The target, a DUF459 domain-containing protein from unclassified Alphaproteobacteria (possibly a single domain of it): MLVRFAVFLWWVAVLPGSSLAQEVANRTTIVVFGDSQAAGLARGLQRILIEDQRYRVLNRTHAGAALVHAESEWLKPIQNFVANEKADFAVAMFGANDRLELKDPPGTNLRFRTDEWREAYAARIDQLLKPMIDAGLKVIWCGNPIARSGTYSADMSYINDIYAAEAAKFGAQFVPLWTAVADQEGHYAAFGKDRDGITQRMRADDGIHFTAPGYELIAEKVLELVPASPTNMP

The starting binder, a nanobody (VHH) of 118 residues: QVQLVESGGGLVQPGGSLRLSCVDSRSLISIYITNWYRQAPGKERELVAALKRKGKTEYADSVKGRFTISRDNAKNTVYLQMRDLKPEDTAVYYCNLKLRPGSPDGPWGQGTQVTVSS

Structure prediction before any mutation:
């Protein structure tokens, strides 16, 4: 206890003019954008990194977020972030709410999974990626995981192919999550081994979301792409 | 592509102390289970110490009470503090990172030699 208090006081005494807000701002920052799945991922990242003060995680997610919605709902929050805040990594996870028609700029409703839908959807991904890349963020784009419904999973796989293609165009990293959370045969499983090798419930009752241990597996995949402290980078 | 670098080995007399260091410039060590192994000539590599998540530690019976594993996240470094060294501790010491208890043991660095003799 005395040693920890001495170290803590030494920290405060040695950093004149530093504030807690400035020390937090100097940490490697990972911002998370997306829907409720992304919110779970953000909390998983925060739990894994809780004892590593070199890093902080910003949750900029919104339940129900979807790239098929109006531009002001999905693009403006990211534009506002890059204009007013700083981060080193951006983690994007969308798609869970995107099995819908989308309305193009002239107002035409495009049916899900048509060629026209795919082209319009890819353009929205590009509009989202460009401001983040231009701001110097290292972007990690997460694929959707397998879900209990075979039809839902097929639609997520379709969308994931679009994510992988657009991420590659912009030098962002696409992170496939399917095999990280499927069973050994590649199927949906509600139970599986957590990060400590203990079998427990990994998926929520809805067959789409995860429990906290499940989101920690996803967060782990993301963190494999995050290098050690910026002071250890070239 | 893992870049594990062990250091801090050397020649010491029985009863002496050494602190080994392991640095990885690519991997964020705080998300891994971190381990120290050793391999004496003609013997199999054996687990010496493990630092698990939430600060849980495990030690081989032969080193319990003499060796301490620790981690400094700010330096992205794992340490093995060795005290009361004995000739049977003579070995090449390796650090290792695992995401899960069942993960494969590699890749390995070159290790650092510890030699205990009078």
């Amino acid at each position: 206890m005395l040693v920890r208090f001495a170290v803590f006081l030494w920290w405060v005494a040695v950093l004149p003019g530093s504030s807690l807000a400035q020390e937090v701002a100097n940490r490697t920052t990972i911002v998370v954008f997306g829907d409720s799945q992304a919110a779970g991922l953000a909390r998983g990242l925060q739990r894994i990194l809780i004892e590593d003060q070199r890093y902080r995680v910003l949750n900029r997610t919104h339940a129900g977020a979807a790239l098929v919605h109006a531009e002001s709902e999905w693009l403006k929050p990211i534009q506002n972030f890059v204009a007013n805040e700083k981060a080193d990594f951006a983690v994007a996870m969308f798609g869970a709410n995107d099995r819908l028609e989308l309305k193009d700029p002239p107002g035409t409703n495009l049916r899900f999974r048509t060629d026209e839908w795919r082209e319009a959807y890819a353009a929205r991904i590009d509009q989202l990626l460009k401001p983040m890349i231009d701001a110097g963020l290292k972007v990690i784009w997460c694929g959707n995981p397998i879900a209990r419904s075979g039809t839902y999973s097929a639609d997520m796989s379709y969308i994931n192919d679009i994510y992988a293609a657009e991420a590659a165009k912009f030098g962002a990293q696409f992170v496939p999550l399917w095999t990280a959370v499927a069973d050994q045969e590649g199927h949906y499983a509600a139970f599986g081994k957590d990060r400590d090798g203990i079998t427990q419930r990994m998926r929520a009752d809805d067959g789409i979301h995860f429990t906290a241990p499940g989101y920690e597996l996803i967060a782990e995949k993301v963190l494999e792409l995050v290098p050690a402290s910026p002071t250890n980078m070239p | 592509q893992v870049q594990l670098v062990e250091s801090g080995g050397g020649l010491v007399q029985p009863g002496g102390s050494l602190r080994l260091s392991c640095v990885d410039s690519r991997s964020l060590i705080s998300i891994y289970i971190t381990n120290w192994y050793r391999q004496a000539p003609g013997k199999e590599r054996e687990l010496v110490a493990a630092l698990k998540r939430k600060g849980k530690t495990e030690y081989a019976d032969s080193v319990k009470g003499r060796f301490t594993i620790s981690r400094d996240n700010a330096k992205n470094t794992v340490y093995l503090q060795m005290r009361d060294l004995k000739p049977e501790d003579t070995a090449v010491y390796y650090c290792n990172l695992k995401l899960r208890p069942g993960s494969p043991d590699g890749p390995w660095g070159q290790g650092t030699q510890v030699t205990v003799s009078s």

Residues are numbered sequentially along each chain, not by an antibody scheme. All structures and effects on binding here came from prediction, and none was measured.

The site combined a hydrophobic patch (I48, L49, Y55, L223) with charged loops (E51, D52, R54; R195, D196), two helical glutamates (E220, E224) and the stretch ending at A228. The nanobody met it with all three CDRs. Its I31 rested on target I48 and L223, while framework N73 and N76 made hydrogen bonds to the loop carrying target E51 and R54. Each variant was built on the best design so far, called the reference, and compared with it.

## Variant 1

Changing R to G at position 100, in CDR3, was predicted to diminish binding. The arginine had formed a salt bridge with target E220, and the glycine variant could not be placed reliably on the target. Losing the charge pair was a plausible cause, though glycine may also have loosened the loop.

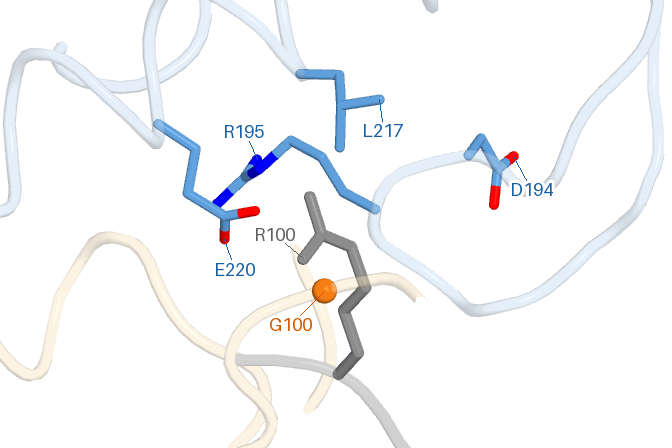
R to G at position 100 near target R195 and E220, with the old side chain gray, the new one orange and target residues blue. Each close-up shows one of several predicted models, with close polar atoms joined by dashes; a bond that most other predictions lack is treated as absent in the text.

## Variant 2

The substitution of R to P at position 26, in CDR1, was predicted to be highly deleterious. R26 had shared a backbone hydrogen bond with target A228; with proline, no dependable complex emerged. Proline restricts the backbone and lacks an amide hydrogen, but the loss of the arginine side chain could equally have been responsible.

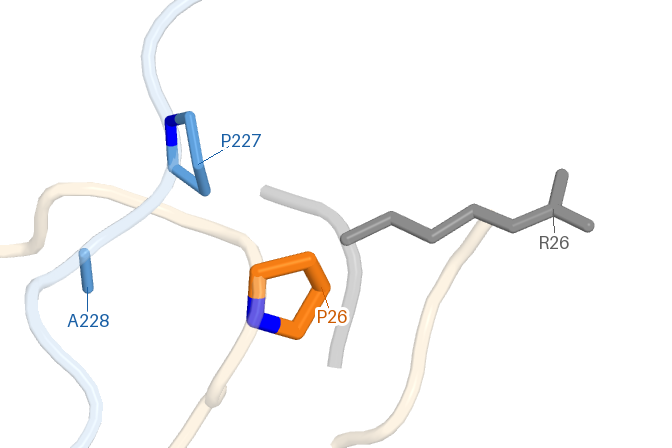
R to P at position 26, with target P227 and A228.

## Variant 3

At the same site, R to N at position 26 was predicted to diminish binding sharply. The binder's placement again became uncertain, although asparagine could in principle have kept the backbone bond to target A228. Together, the two substitutions suggested that arginine itself mattered, for a reason its contacts did not reveal.

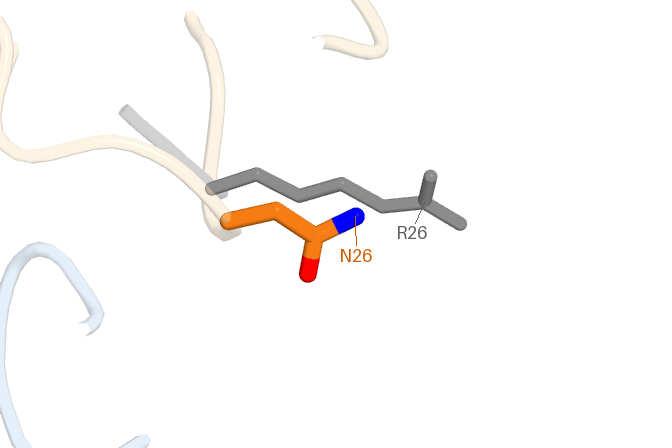
R to N at position 26, with no target residue near enough to be drawn.

## Variant 4

Changing R to P at position 100 was predicted to be very harmful. Like glycine, proline could not replace the salt bridge to target E220, and it gave no trustworthy binding arrangement. Since a flexible and a rigid residue both fared badly, the missing arginine side chain was the simplest explanation.

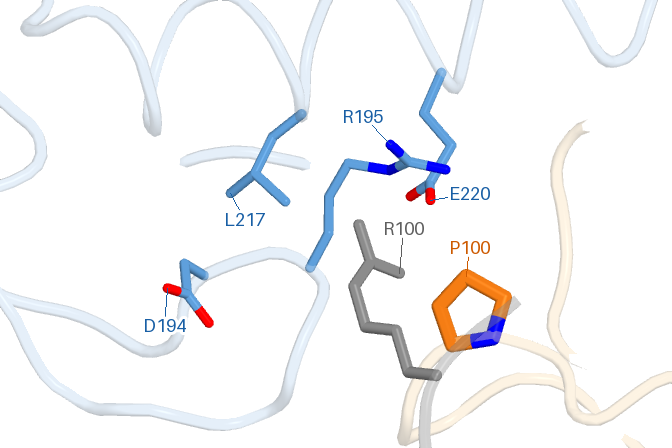
R to P at position 100, with the variant overlaid on the earlier design's pose near target R195 and E220.

## Variant 5

Together, L to I at position 28, R to P at position 53 and P to A at position 101 were predicted to be deleterious. Binder L28, in CDR1, had lain against target Y55, and P101, in CDR3, against target D196. Binder R53, in CDR2, had formed salt bridges with target D196 and E220 and a hydrogen bond to the backbone of R195. The variant had no well-defined pose, and the cost could not be assigned to one substitution.

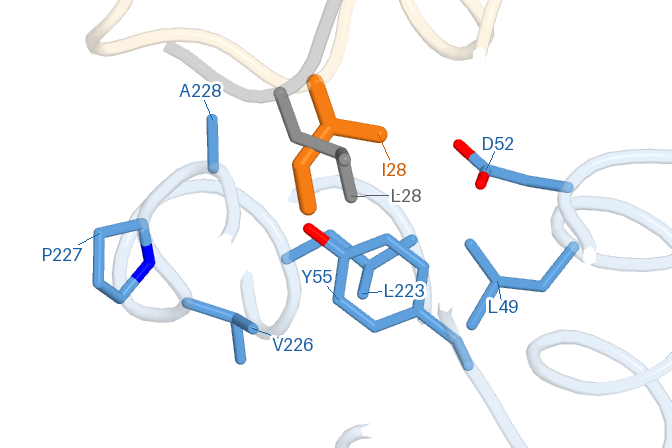
L to I at position 28, with target residues including L49, Y55 and L223.

## Variant 6

Replacing I with V at position 33, in CDR1, was predicted to diminish binding greatly. I33 had made no lasting contact with the target, yet removing one methyl group left the complex uncertain. The contacts did not explain this; the isoleucine may have supported the binder's own loops.

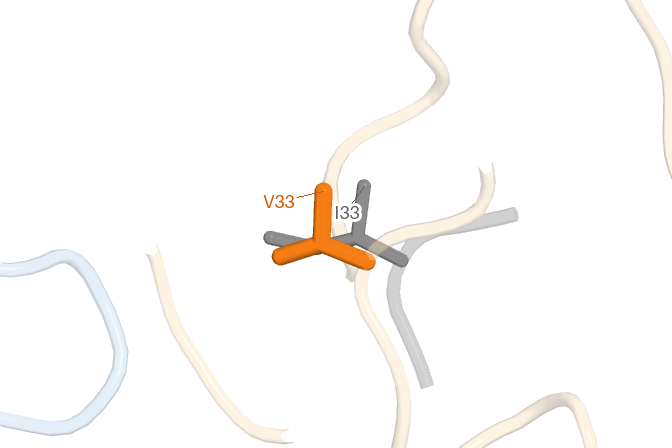
I to V at position 33, where no target residue lay close enough to draw.

## Variant 7

The substitution of R to H at position 53 was predicted to boost binding substantially. Arginine had paired with target D196 and E220, but had also put its positive charge beside target R195. Histidine gave up both salt bridges, hydrogen-bonded to R195 and packed against R195 and D196. Elsewhere, binder I31 gained contact with target E224, and binder R100 settled against R195 despite their like charges.

A compact, largely neutral ring probably suited this spot better than a long cation. This variant became the reference.

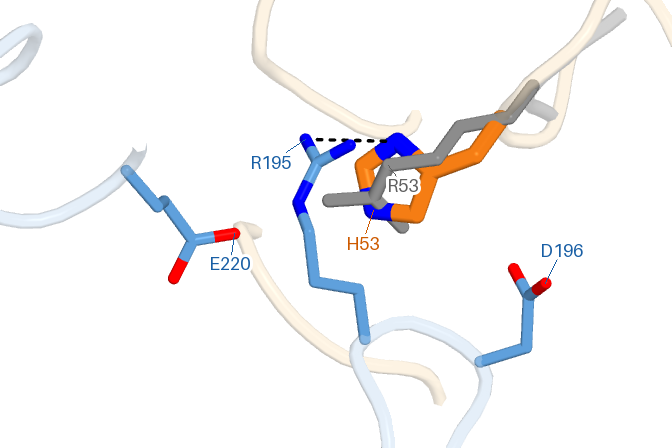
R to H at position 53, with target R195, D196 and E220.

## Variant 8

Combining H to R at position 53, G to N at position 55 and K to I at position 98 was predicted to be strongly deleterious. The restored arginine again sat close to the positive target R195, now without its former salt bridges. Binder positions 55 (CDR2) and 98 (CDR3) made no steady contact before or after, while binder S30 lost its packing on target D52, and I31 on target E224. Variant 7 made the reversion a likely contributor, though the other substitutions were not isolated.

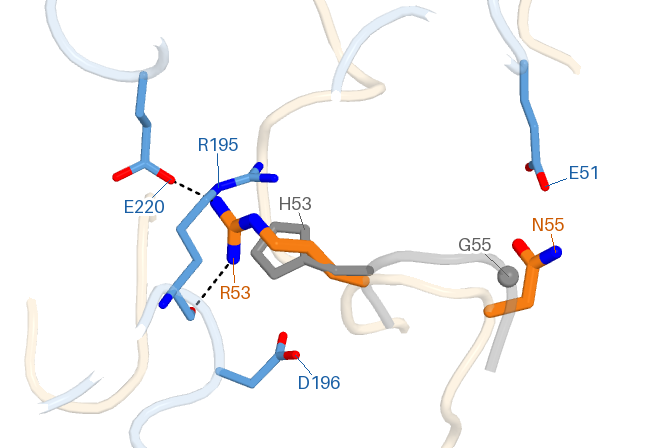
H to R at position 53 and G to N at position 55, with target E51, R195, D196 and E220.

## Variant 9

Changing L to I at position 99, in CDR3, was predicted to be neutral. Both isomers packed against target E220 and E224. Binder K54 gained a salt bridge with target D196, and binder R100 shifted its packing from R195 to E220, while binder S30 stopped packing on D52. These changes apparently balanced, and the reference kept its leucine.

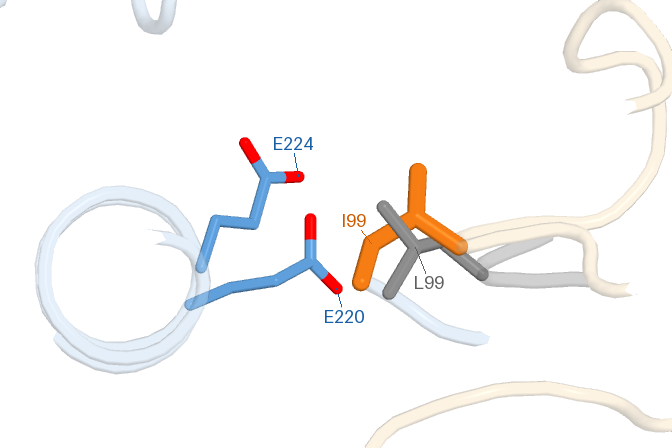
L to I at position 99, with target E220 and E224.

## Variant 10

The substitution of P to L at position 101 was predicted to be very harmful. Leucine still touched target D196, as proline had, but binder I31 lost its contact with target E224. The local contacts explained little, and proline's rigidity may have held CDR3 in a useful shape.

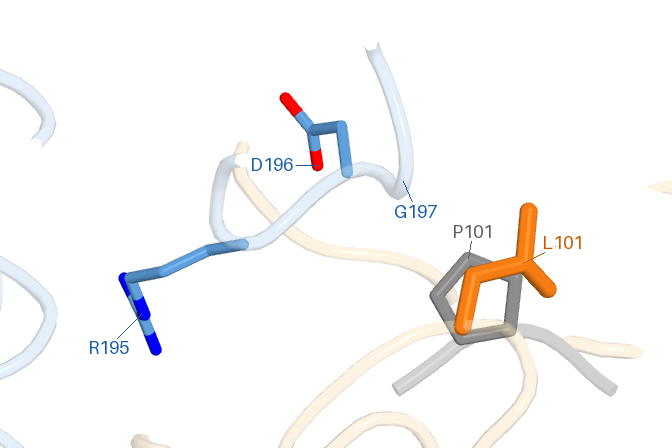
P to L at position 101, with target R195, D196 and G197.

## Variant 11

Replacing S with R at position 30, in CDR1, was predicted to diminish binding markedly. Serine had nestled against target D52 and hydrogen-bonded to it, whereas the arginine variant found no convincing fit. Although arginine can pair with aspartate, it was probably too large for this spot.

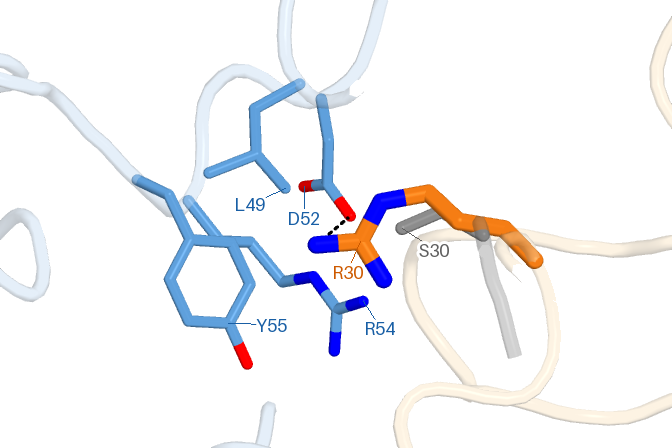
S to R at position 30, with target L49, D52, R54 and Y55.

## Variant 12

Changing H to Y at position 53 was predicted to be highly deleterious. Tyrosine still leaned on target R195, but lost histidine's hydrogen bond to it and the packing on D196. Binder I31 also lost contact with target E224. An aromatic ring alone was evidently insufficient; histidine's smaller size and ring nitrogens may have fitted where both tyrosine and arginine fitted less well.

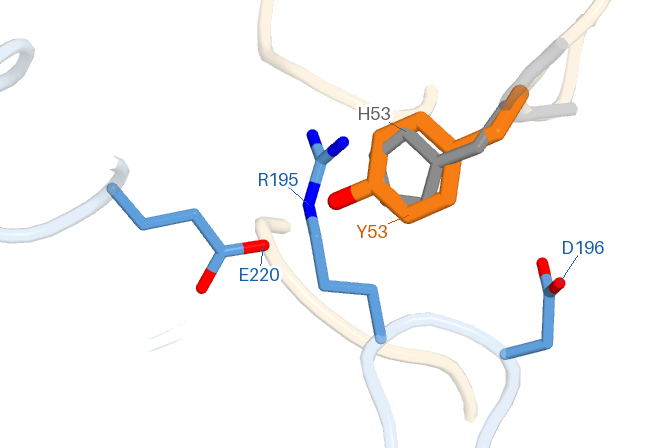
H to Y at position 53, with target R195, D196 and E220.

## Variant 13

Tried again with H53 in place, R to G at position 100 was predicted to diminish binding severely. Arginine had bridged to target E220 and packed on R195, while glycine made no sustained contact. Binder L99 also lost E220, and I31 lost E224, suggesting that the arginine helped seat its neighbors against this helix.

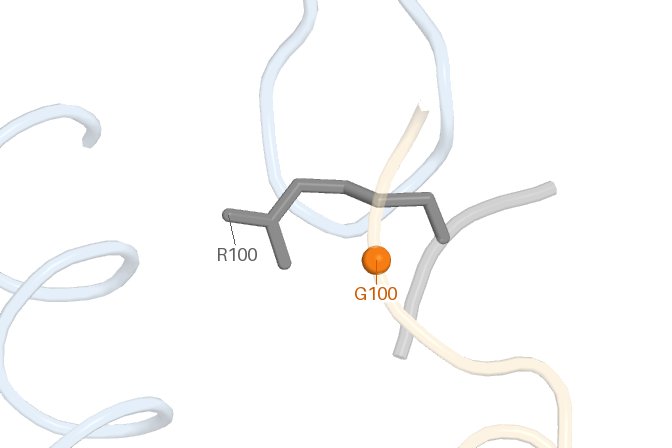
R to G at position 100, with the old binder overlaid on the new pose and no target residue close enough to draw.

## Variant 14

As a set, K to E at position 54, L to I at position 99 and R to T at position 100 were predicted to be very harmful. Binder K54, in CDR2, had only grazed target E216, L99 had packed on E220 and E224, and R100 had bridged to E220. No reliable pose remained. Isoleucine alone had been predicted harmless, so suspicion fell on the other two substitutions, which removed positive charges and added a negative one near an acidic surface.

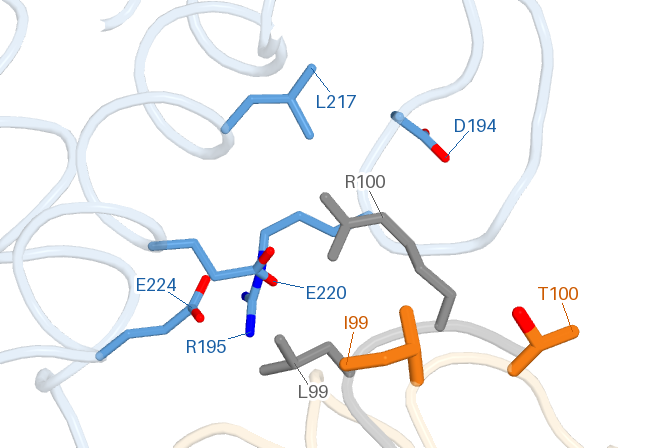
L to I at position 99 and R to T at position 100, overlaid on the earlier design's pose near target R195, E220 and E224.

## Variant 15

Making H to R at position 53, K to R at position 98 and S to A at position 103 was predicted to diminish binding greatly. Only H53 had been in steady contact, with target R195 and D196; the two CDR3 residues had not. The variant's position on the target was unresolved. The result agreed with a preference for histidine, without excluding effects from the other substitutions.

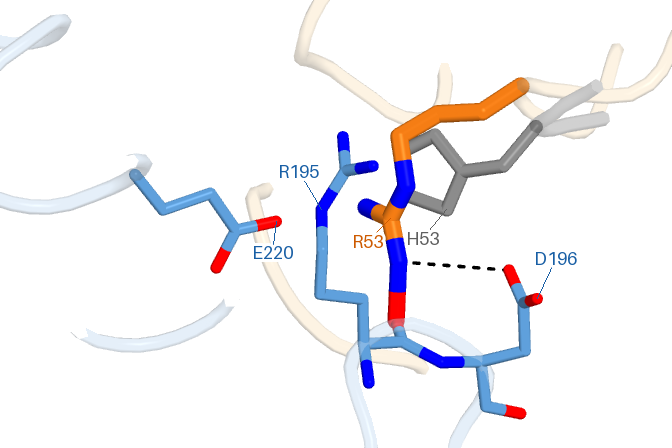
H to R at position 53, with target R195, D196 and E220.

## Variant 16

The substitution of L to N at position 28 was predicted to be beneficial. Leucine had simply packed against target Y55. Asparagine kept that packing and added hydrogen bonds to target R54 and Y55, so its amide seemed to use polar partners that leucine could not. This variant became the reference, carrying N28 and H53.

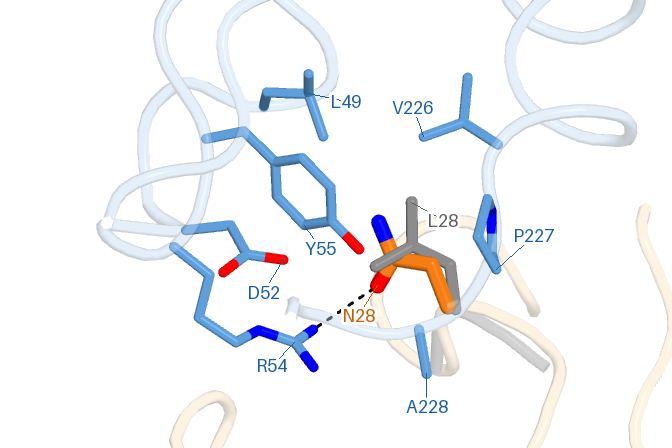
L to N at position 28, with target residues including D52, R54 and Y55.

## Variant 17

Together, S to R at position 27, G to N at position 55 and L to I at position 99 were predicted to boost binding. Binder position 27, in CDR1, only brushed target A228 with either residue. Binder N55 made a hydrogen bond to target E51 that glycine had lacked, and I99 kept the packing on E220 and E224. As in variant 9, binder K54 gained a salt bridge with target D196, and R100 moved its packing from R195 to E220. Binder P101 lost a contact with target G197.

The bond to E51 was a plausible contributor, but it had not formed in variant 8, and no substitution could be credited alone. All three were carried forward.

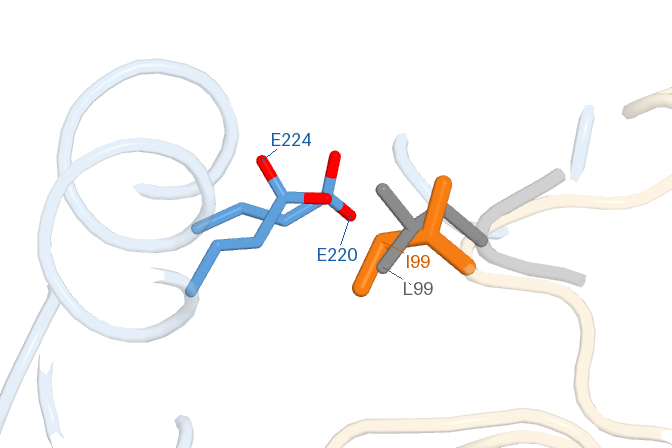
L to I at position 99, with target E220 and E224.

## The resulting design

Variant 17 was the best design overall: QVQLVESGGGLVQPGGSLRLSCVDSRRNISIYITNWYRQAPGKERELVAALKHKNKTEYADSVKGRFTISRDNAKNTVYLQMRDLKPEDTAVYYCNLKIRPGSPDGPWGQGTQVTVSS

It differed from the start by R27, N28, H53, N55 and I99, and was predicted to bind far better, with a confidently modelled interface. In that model, binder H53 retained only its packing on target R195, and binder N28 hydrogen-bonded to target R54 while packing on Y55.

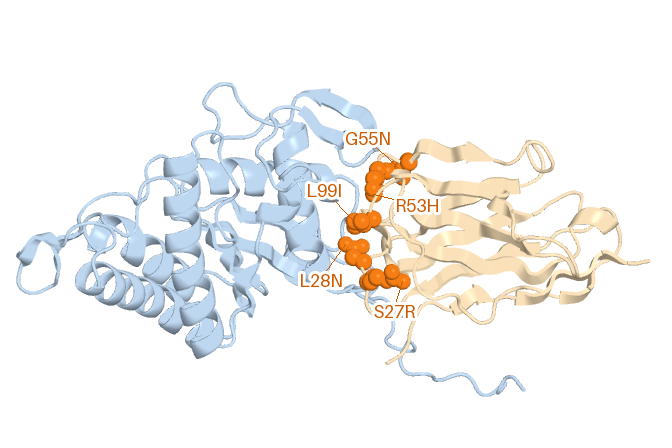
The whole final complex, with the target pale blue, the binder pale orange and side chains that differ from the start as orange spheres.

## What the predictions favored

In CDR1, the predictions favored a small hydrogen-bonding serine at position 30 against target D52, and an asparagine amide at 28 beside target R54 and Y55. Binder I31 on target I48 and L223, and framework N73 and N76, persisted in the interface but were never varied. In CDR2, histidine was preferred at 53 against target R195, with K54 and N55 offering partners for D196 and E51, though their individual value was not established. In CDR3, the favored pattern was leucine or isoleucine at 99 against target E220 and E224, a positive arginine at 100 for E220, and proline at 101 against D196.

The predictions argued against arginine or tyrosine at 53, a long side chain at 30, and giving up R100 or P101. They also discouraged replacing R26 or trimming I33, even though neither showed a side-chain contact with the target.